Interviewer: The target is the co-chaperonin GroES: MKLRPLHDRVVIRRSEEETKTAGGIVLPGSAAEKPNRGEVVAVGTGRVLDNGEVRALAVKVGDKVVFGPYSGSNTVKVDGEDLLVMSENEILAVVEA

The starting antibody Fv, numbered sequentially along each chain, is: VH: QVQLVQSGAEVKKPGSSVKVSCKASGGSIRNFPISWVRQAPGQGLEWMGWINAFNGGKNYAQKFQGRVIITADESSNTAYMELNSLKSEDTAVYYCAKVGGDDSSGNPFDYGVGLDIWGQGTMVTVSS VL: DIVLTQTPLSLPVSLGDQASISCRSSQSYVDQFGYEQLHWYLQKPGQSPKLLIYKASNRYSGVPDRFSGSGSGTDFTLKISRVEAEDLGVYFCSQEGYRGIHTFGAGTKLELK

This is the structural model for those sequences.
């Protein structure tokens, strides 16, 4: 099953980042808090402007993005995986190499 | 300048509930999340949860999940914290606090700057 | 769960002393931009906590430059170069984590000898 986000919505897979204890032990991914980072896996068609044009979103599939800790994003389970759906406005930046 | 003013002290019996208000002035509660923190007498600080009226987001500390309800009323510019099934160990000063940010745009805060503005606190005493 | 351990729990000083308070986190955390989300608060008797230092080393507005923060990873330090009477009270470190979860240390009481 795949999500098709509408309009200005974006589907994000959260990153799994390593977390270390005070002793330097790397925690397993299942025990660690997930970061406010992820990869865009789907994008909506864009924002419909007042003049009827559709403006493309500023992010694309494959982008690594950061978002805030106080977002109102929704989690949706797809084939056993939790994905985030949020408005483009809640994405703060694309991480570039 | 944002200010947060809380409701007055309350004395409650075990098993009852309390609802503390936190009224903002000098800024809209749509522009910043409100976090709730309590402090038992002679003890440290304990985070309870936050609400973001801009996007409807919330998060509760695991300890309070199922007992705490945090809400916001934009028309009165007031956040609320309700704690149910009170016990004597819930006796504490309850604070609301503004989550700080450098960006005045109202979008998700870029990097948080901690809890920069605090209410005066509300003493809730639970005794039989 | 993250635990913040502050040392010492009580720090008796004379006015004019340098003071140093340690905060150790059980787990490292950096925000989405790579910044340490470790903050310091001062709570004076009978008052609400006040923010002093955010993101490990940044002084909040109006905080005197005798306060400085440092550290990274799991080990953080707050220093006061010359303690004044208005600096007495309880200092808390706090880590602001994912989804806005806050963790507080137990506090360090800065008090006169």
């Amino acid at each position: 099953m795949k999500l098709r986000p509408l309009h200005d919505r974006v589907v994000i897979r959260r990153s799994e980042e390593e977390t270390k204890t005070a002793g330097g032990i790397v925690l397993p991914g299942s025990a660690a808090e997930k970061p406010n980072r992820g990869e865009v896996v789907a994008v909506g068609t864009g924002r419909v402007l007042d003049n009827g044009e559709v403006r493309a979103l500023a992010v694309k599939v494959g982008d690594k993005v950061v978002f805030g800790p106080y977002s109102g994003s929704n989690t949706v389970k797809v084939d056993g995986e939790d994905l985030l759906v949020m408005s483009e406005n809640e994405i703060l930046a694309v991480v570039e190499a | 300048q944002v200010q947060l003013v809380q409701s007055g002290a309350e004395v409650k019996k075990p098993g009852s509930s309390v609802k503390v208000s936190c009224k903002a002035s000098g800024g809209s509660i749509r522009n910043f999340p409100i976090s709730w923190v309590r402090q038992a007498p002679g003890q440290g600080l304990e985070w309870m949860g936050w609400i973001n009226a801009f996007n409807g987001g919330k998060n509760y500390a695991q300890k309070f999940q199922g007992r705490v309800i945090i809400t916001a009323d934009e028309s009165s510019n007031t956040a609320y914290m309700e704690l149910n099934s009170l016990k004597s160990e819930d006796t504490a000063v309850y604070y609301c606090a503004k989550v700080g940010g450098d960006d005045s745009s109202g979008n998700p805060f870029d990097y948080g700057v901690g809890l920069d503005i605090w209410g005066q606190g509300t003493m809730v005493t639970v005794s039989s | 769960d993250i635990v913040l351990t502050q040392t010492p729990l009580s720090l008796p000083v004379s006015l004019g002393d340098q003071a140093s308070i340690s905060c150790r986190s059980s787990q490292s955390y950096v925000d989405q931009f790579g910044y340490e989300q470790l903050h310091w608060y001062l709570q004076k008797p009978g008052q609400s906590p006040k923010l002093l230092i955010y993101k490990a080393s940044n002084r909040y507005s109006g905080v005197p430059d005798r306060f400085s923060g440092s550290g990274s990873g799991t080990d953080f330090t707050l220093k006061i170069s010359r303690v004044e009477a208005e600096d007495l009270g309880v200092y808390f470190c706090s880590q602001e984590g994912y989804r806005g979860i806050h963790t507080f240390g137990a506090g360090t009481k800065l008090e006169l000898k």

How does it sit?

Designer: The structures and binding changes are all computed, not measured. I label binder residues heavy or light; the rest are the target's. Heavy Pro33, Trp50 and Val99 surround the target's Tyr70, which also takes hydrogen bonds from heavy Asn52 and Asn55 and light Glu96 and His102. Light CDR-L1 reaches Lys20, Ala22, Val66 and Leu92, while CDR-L3 lies along Glu33 to Pro35.

Interviewer: The first step puts leucine in place of heavy Asp110, which grazes Leu92, and phenylalanine in place of light Gly100, which grazes Pro69 and Tyr70. Will the binder engage more strongly?

Designer: No, less strongly, by prediction. No reliable pose emerges. A ring may crowd the glycine's space, but either edit could be responsible.

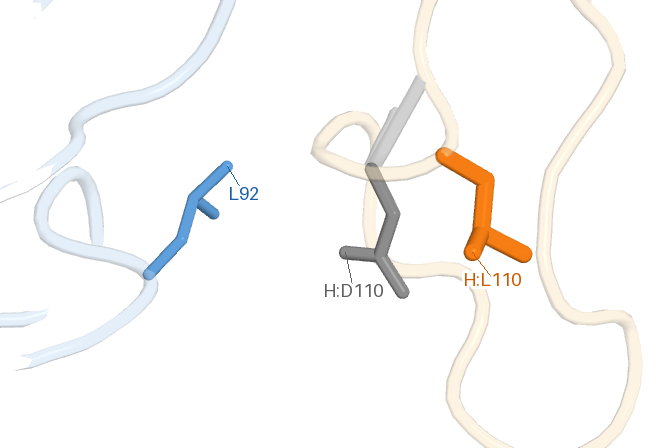
Leucine in place of heavy Asp110 near Leu92, with the old side chain gray, the new one orange and target residues blue. Each close-up shows one of several predicted models, with close polar atoms joined by dashes; a bond that most other predictions lack is treated as absent in the text.

Interviewer: Next come aspartate in place of light Ser28, which hydrogen-bonds to Lys20's backbone, and tryptophan in place of light Tyr98, which rests on Glu33, Lys34 and Pro35. How does binding change?

Designer: Predicted binding stays about as is. The tryptophan adds packing and a backbone hydrogen bond at Asn36, but the aspartate only brushes Lys20, and heavy Asn55 leaves Gly72. Gains and losses may cancel, and neither edit is kept.

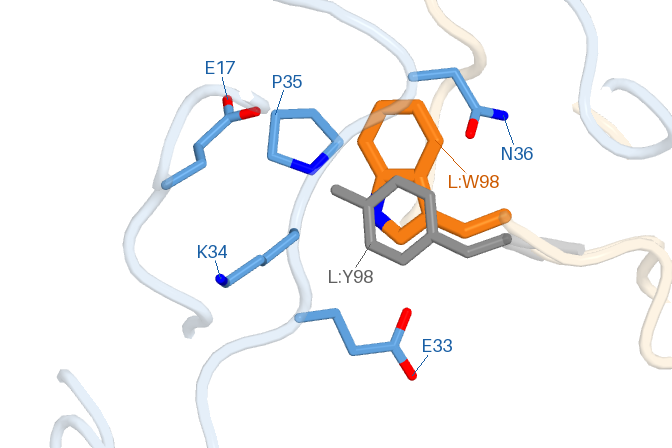
Tryptophan in place of light Tyr98, with Glu33 to Asn36.

Interviewer: Light Arg99 hydrogen-bonds to Ser71's backbone. Does tyrosine in its place favour binding or disfavour it?

Designer: The model says it favours it, making this the running best. The tyrosine lies against Glu33 and hydrogen-bonds to Lys34's backbone, so a ring with a polar tip seems to suit this loop. Heavy Phe54 gains contact with Glu90, and heavy Asn55 and light Tyr98 gain backbone bonds to Asn74 and Asn36 respectively. Backbone bonds to Lys20 and Ala22 and the Gly72 contact go.

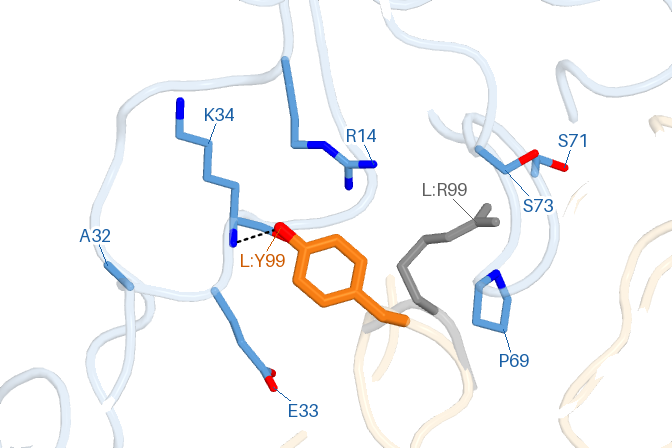
Tyrosine in place of light Arg99, with Glu33, Lys34 and Ser71.

Interviewer: Take leucine in place of heavy Gly57, just touching Ser73, and tyrosine in place of light Phe33, which sits on Val66 and Leu92. Is engagement stronger?

Designer: No, it is predicted to be weaker, and the pose is uncertain. A hydroxyl may suit that greasy patch poorly, or leucine may crowd CDR-H2.

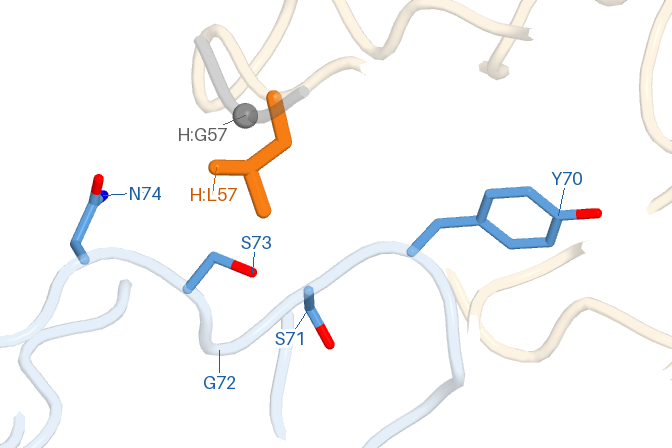
Leucine in place of heavy Gly57, with Tyr70 to Asn74.

Interviewer: Now we have methionine in place of heavy Pro33, against Tyr70; valine in place of heavy Asn55, bonded to Tyr70, Asn74 and Glu90; and methionine in place of light Tyr98, along Glu33 to Asn36. What happens?

Designer: Predicted binding erodes sharply, with no dependable pose. Valine cannot make asparagine's side-chain hydrogen bonds, which is one plausible cause among the three edits.

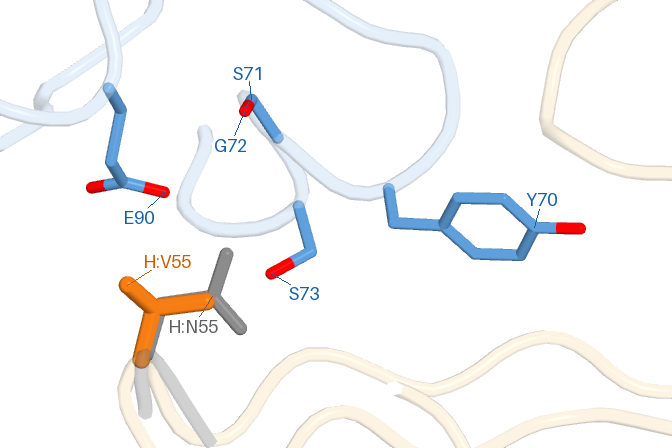
Valine in place of heavy Asn55, laid onto the earlier design's pose, with Tyr70 and Glu90.

Interviewer: What about histidine in place of heavy Phe54, which leans on Ser87 and Glu90, with threonine in place of heavy Gly57, at the edge of Ser73?

Designer: The prediction disfavours the pair and cannot place the binder with confidence. The smaller, more polar ring may pack less well, or the loop may need glycine's flexibility.

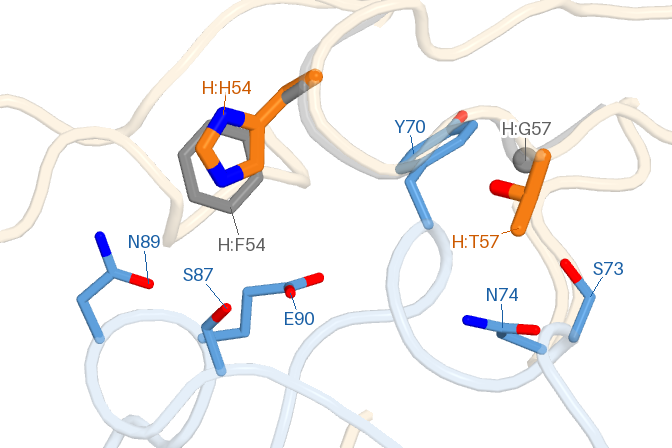
Histidine in place of heavy Phe54 and threonine in place of heavy Gly57, with Ser73, Ser87 and Glu90.

Interviewer: Light Tyr98 covers Glu33 to Pro35, and its backbone bonds to Asn36. Will glutamine in its place strengthen the hold?

Designer: No, the modelled hold is about as strong, so the tyrosine stays. Glutamine keeps the Glu33 contact and Asn36 bond and adds a bond to Lys34's backbone, while light Glu96 stops packing against Tyr70. Hydrogen bonding apparently makes up for the ring.

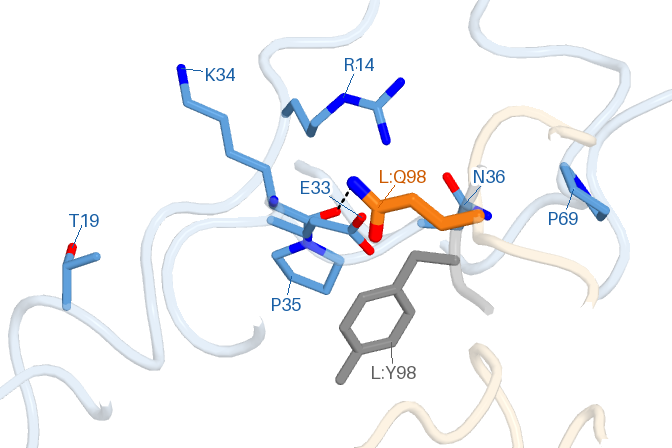
Glutamine in place of light Tyr98, with Glu33 to Asn36.

Interviewer: How does asparagine in place of light Ile101, which only skims Glu33, change binding?

Designer: It leaves predicted binding much as is and is not kept. Asparagine skims Glu33 too, and heavy Asn55 loses its packing against Glu90. This position seems peripheral.

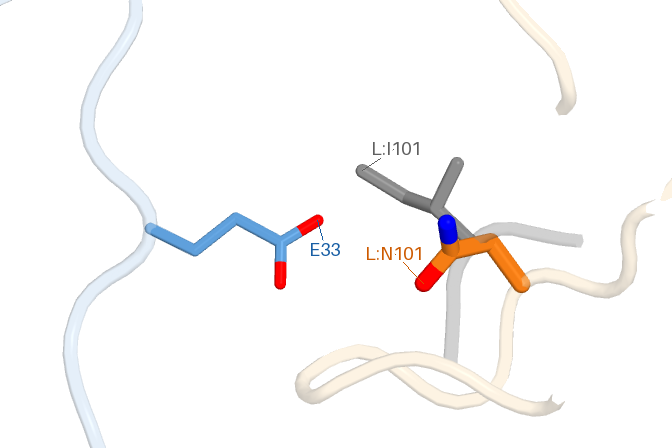
Asparagine in place of light Ile101, with Glu33.

Interviewer: The next step has valine in place of heavy Pro33, on Tyr70; leucine in place of light Ser28, now without a steady partner; and aspartate in place of light Phe33, on Val66 and Leu92. Favourable or not?

Designer: Unfavourable in the model, with no settled pose. A charge against two hydrophobic residues is a likely cost, though it is not tested alone.

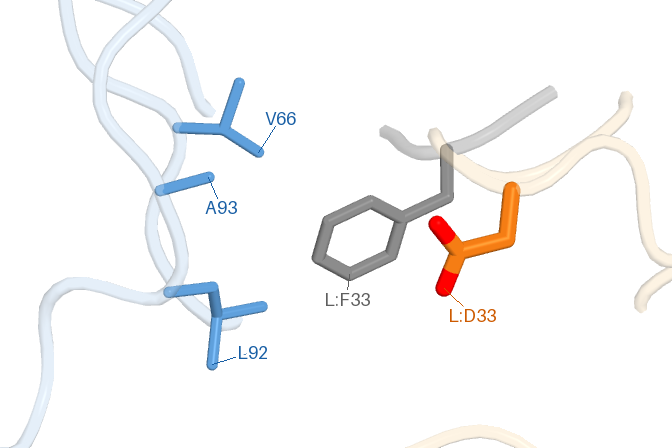
Aspartate in place of light Phe33, with Val66 and Leu92.

Interviewer: Consider arginine in place of heavy Lys58, which brushes Ser73; valine in place of light Phe33, over Val66 and Leu92; and arginine in place of light Tyr99, at Glu33 and Lys34. Does it engage more strongly?

Designer: No, less strongly, the model says, and the pose is unclear. This undoes the earlier helpful tyrosine edit, and valine may be too short to cover the hydrophobic patch.

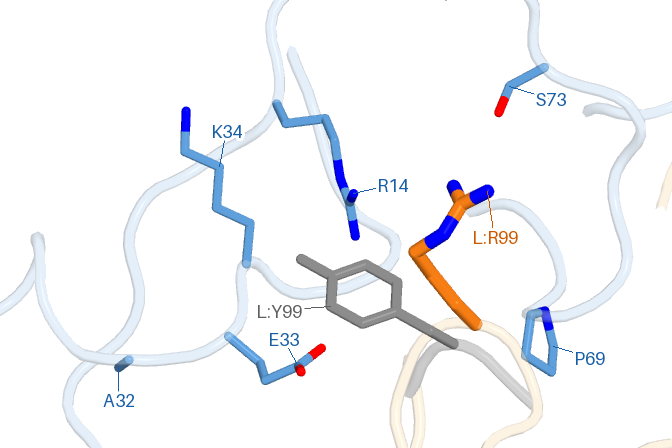
Arginine in place of light Tyr99, with Glu33, Lys34 and Ser73.

Interviewer: In CDR-H3, take leucine in place of heavy Phe109, against Asn89; serine in place of heavy Tyr111, against Tyr70; and arginine in place of heavy Gly112, which has no steady contact. What is the effect?

Designer: Predicted binding erodes greatly, and no trustworthy pose remains. Losing both rings probably strips away packing, and arginine could also distort the loop.

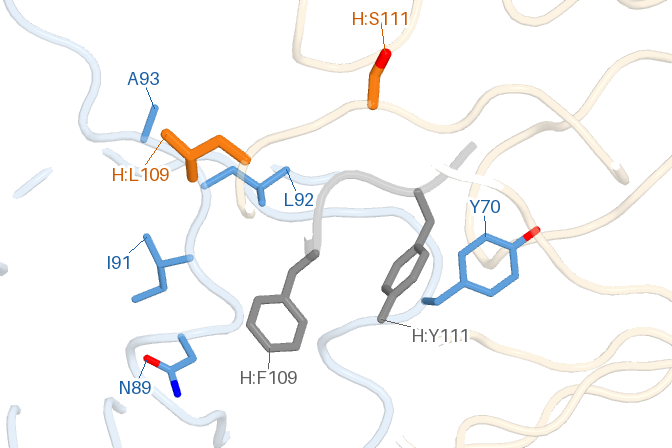
Leucine in place of heavy Phe109 and serine in place of heavy Tyr111, laid onto the earlier design's pose, with Tyr70 and Asn89.

Interviewer: Then there is lysine in place of heavy Asn107, which grazes Ile91 and Leu92, with leucine in place of light Tyr98 and glutamate in place of light Tyr99, both along the Glu33 loop. Do they favour binding?

Designer: They are predicted to disfavour it, with the pose unresolved. Glutamate could repel Glu33, and leucine offers neither a ring nor a polar tip, but the causes can't be separated.

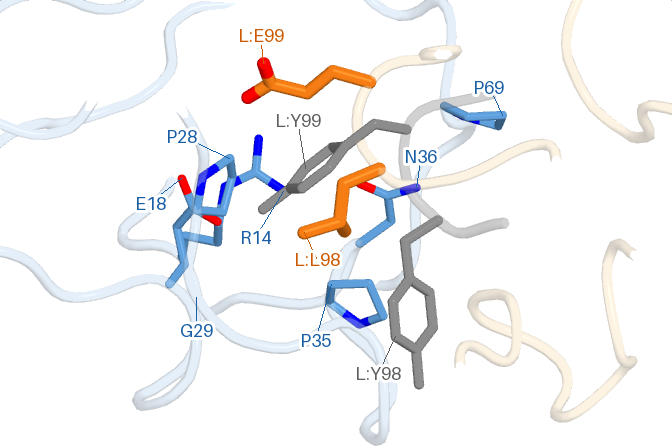
Leucine in place of light Tyr98 and glutamate in place of light Tyr99, with Arg14, Pro35 and Asn36.

Interviewer: Suppose asparagine goes in place of heavy Asp110, now resting on Leu92; phenylalanine in place of heavy Tyr111, on Tyr70; and glutamine in place of light Tyr98, along Glu33 to Asn36. Is engagement stronger?

Designer: Yes, it is predicted to be stronger, and all three enter the running best. The heavy residues keep their partners, and the glutamine touches Glu33 and bonds to Lys34 and Asn36. Glutamine alone changes little, so shedding a charge beside Leu92 or a hydroxyl beside Tyr70 may be what helps, perhaps in combination with it.

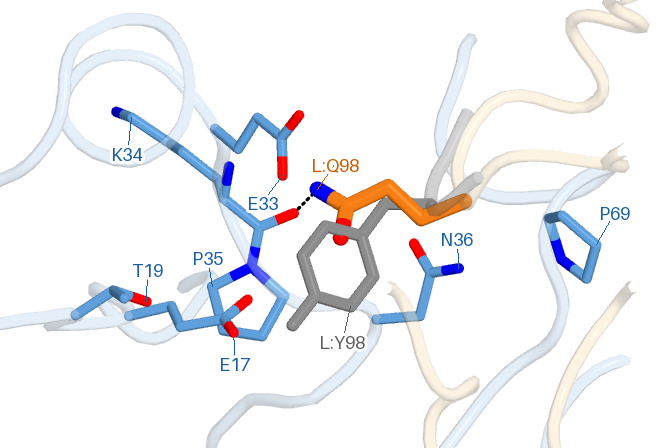
Glutamine in place of light Tyr98, with Glu33 to Asn36.

Interviewer: How does binding respond to isoleucine in place of heavy Phe109, on Asn89, and phenylalanine in place of light Tyr99, bonded to Lys34's backbone?

Designer: It erodes steeply in the model, leaving no credible pose. Phenylalanine lacks the hydroxyl for that bond, and isoleucine lacks a flat face for Asn89. Either loss might matter.

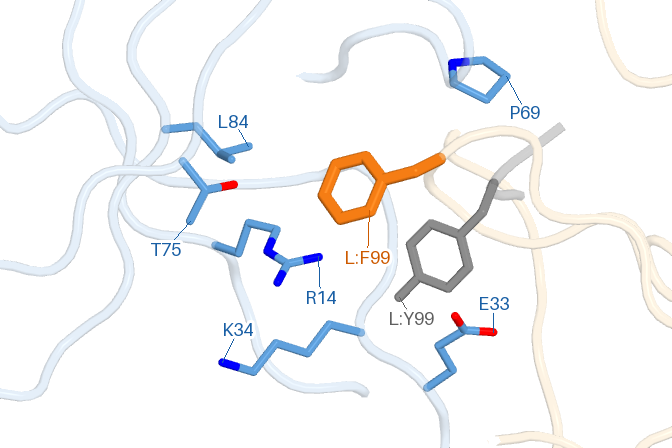
Phenylalanine in place of light Tyr99, with Arg14, Glu33 and Lys34.

Interviewer: Neither heavy Gly101 nor light Tyr29 holds a steady contact. Does asparagine in place of the glycine, with histidine in place of the tyrosine, favour binding?

Designer: The prediction favours it, and both join the running best. The asparagine has no steady partner and the histidine just reaches Glu33. Heavy Phe109 gains Glu90, and light Gln98 trades its Lys34 bond for new bonds to Glu33 and Asn36. The benefit may be indirect, through loop shape.

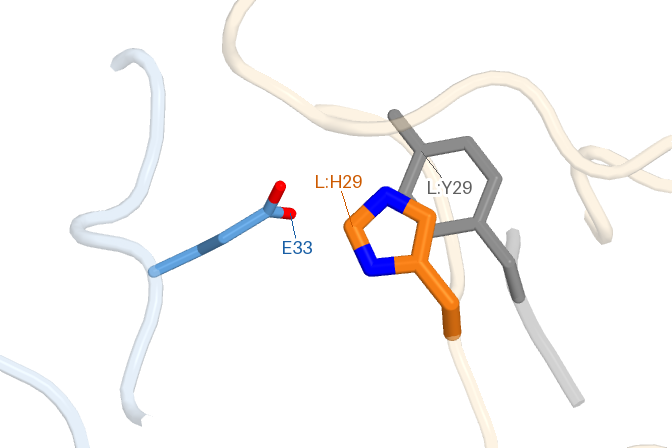
Histidine in place of light Tyr29, with Glu33.

Interviewer: Now take arginine in place of heavy Lys58, brushing Ser73; alanine in place of heavy Val99, against Tyr70; and glutamate in place of heavy Asp103, with no steady partner. Will it hold more strongly?

Designer: Yes, more strongly by prediction, and this becomes the running best. Contacts at those positions are unchanged, but light Gly100 gains a backbone bond with Pro69, while light Glu96 stops packing on Tyr70. Alanine may let Tyr70 settle differently, though no edit can be credited alone.

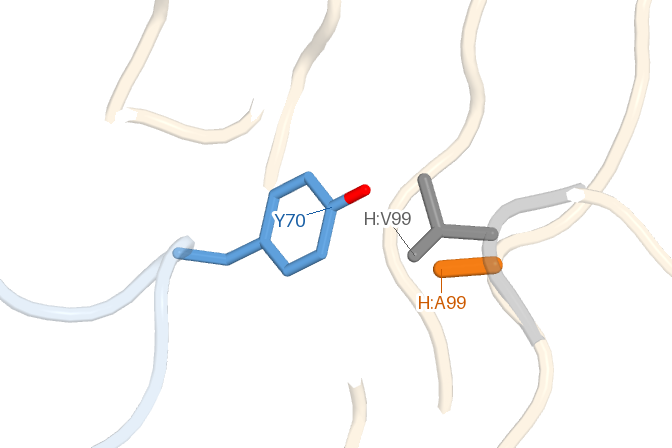
Alanine in place of heavy Val99, with Tyr70.

Interviewer: And what comes of tryptophan in place of heavy Pro33, on Tyr70, with methionine in place of heavy Asn110, on Leu92?

Designer: Predicted binding erodes heavily, and no convincing pose is found. Tryptophan may overfill the space around Tyr70, though the methionine could contribute.

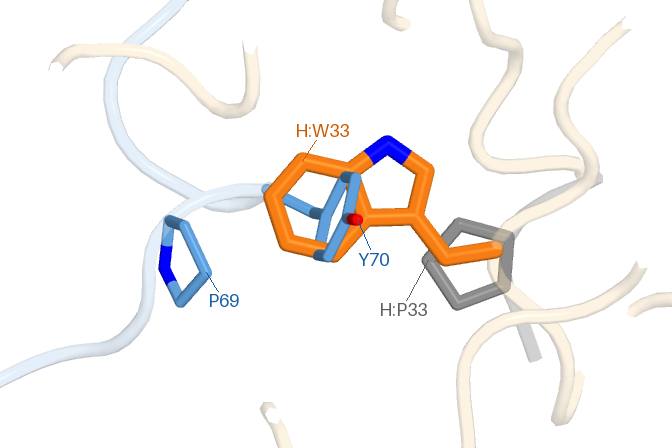
Tryptophan in place of heavy Pro33, laid onto the earlier design's pose, with Pro69 and Tyr70.

Interviewer: Which design comes out best overall?

Designer: The one carrying heavy Arg58, Ala99, Asn101, Glu103, Asn110 and Phe111, and light His29, Gln98 and Tyr99. It is predicted to bind far better than the start, with moderate confidence in its interface. Its sequence is: VH: QVQLVQSGAEVKKPGSSVKVSCKASGGSIRNFPISWVRQAPGQGLEWMGWINAFNGGRNYAQKFQGRVIITADESSNTAYMELNSLKSEDTAVYYCAKAGNDESSGNPFNFGVGLDIWGQGTMVTVSS VL: DIVLTQTPLSLPVSLGDQASISCRSSQSHVDQFGYEQLHWYLQKPGQSPKLLIYKASNRYSGVPDRFSGSGSGTDFTLKISRVEAEDLGVYFCSQEGQYGIHTFGAGTKLELK

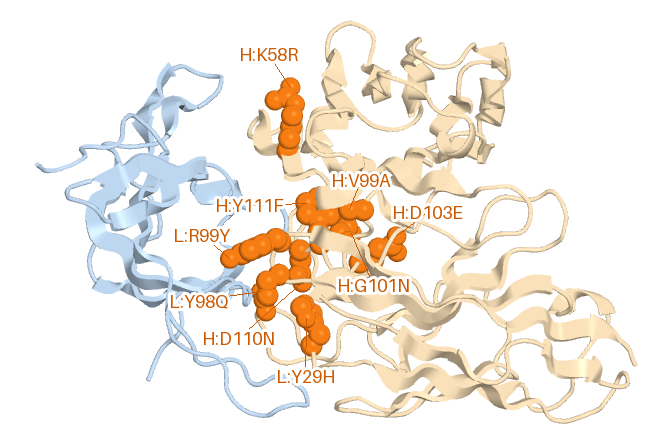
The whole final complex, with the target pale blue, the binder pale orange and side chains that differ from the start as orange spheres.

Interviewer: So what does this target want?

Designer: The predictions favour enclosing Tyr70 with compact heavy Pro33 and Ala99 and aromatic heavy Trp50 and Phe111, backed by hydrogen bonds from heavy Asn52 and Asn55 and light Glu96 and His102. Along Glu33 to Asn36 they favour side chains that both pack and hydrogen-bond: tyrosine at light 99, the clearest single gain, and glutamine or a polar aromatic at light 98. Val66 and Leu92 suit light Phe33, with light Gln32 and neutral heavy Asn110 alongside, while Ser87, Asn89 and Glu90 suit the rings of heavy Phe54 and Phe109.

They argue against replacing those phenylalanines, heavy Pro33, heavy Asn55 or light Tyr99, and against adding bulk at heavy Gly57 or light Gly100. Those warnings come mostly from combined edits with uncertain poses, so each is tentative.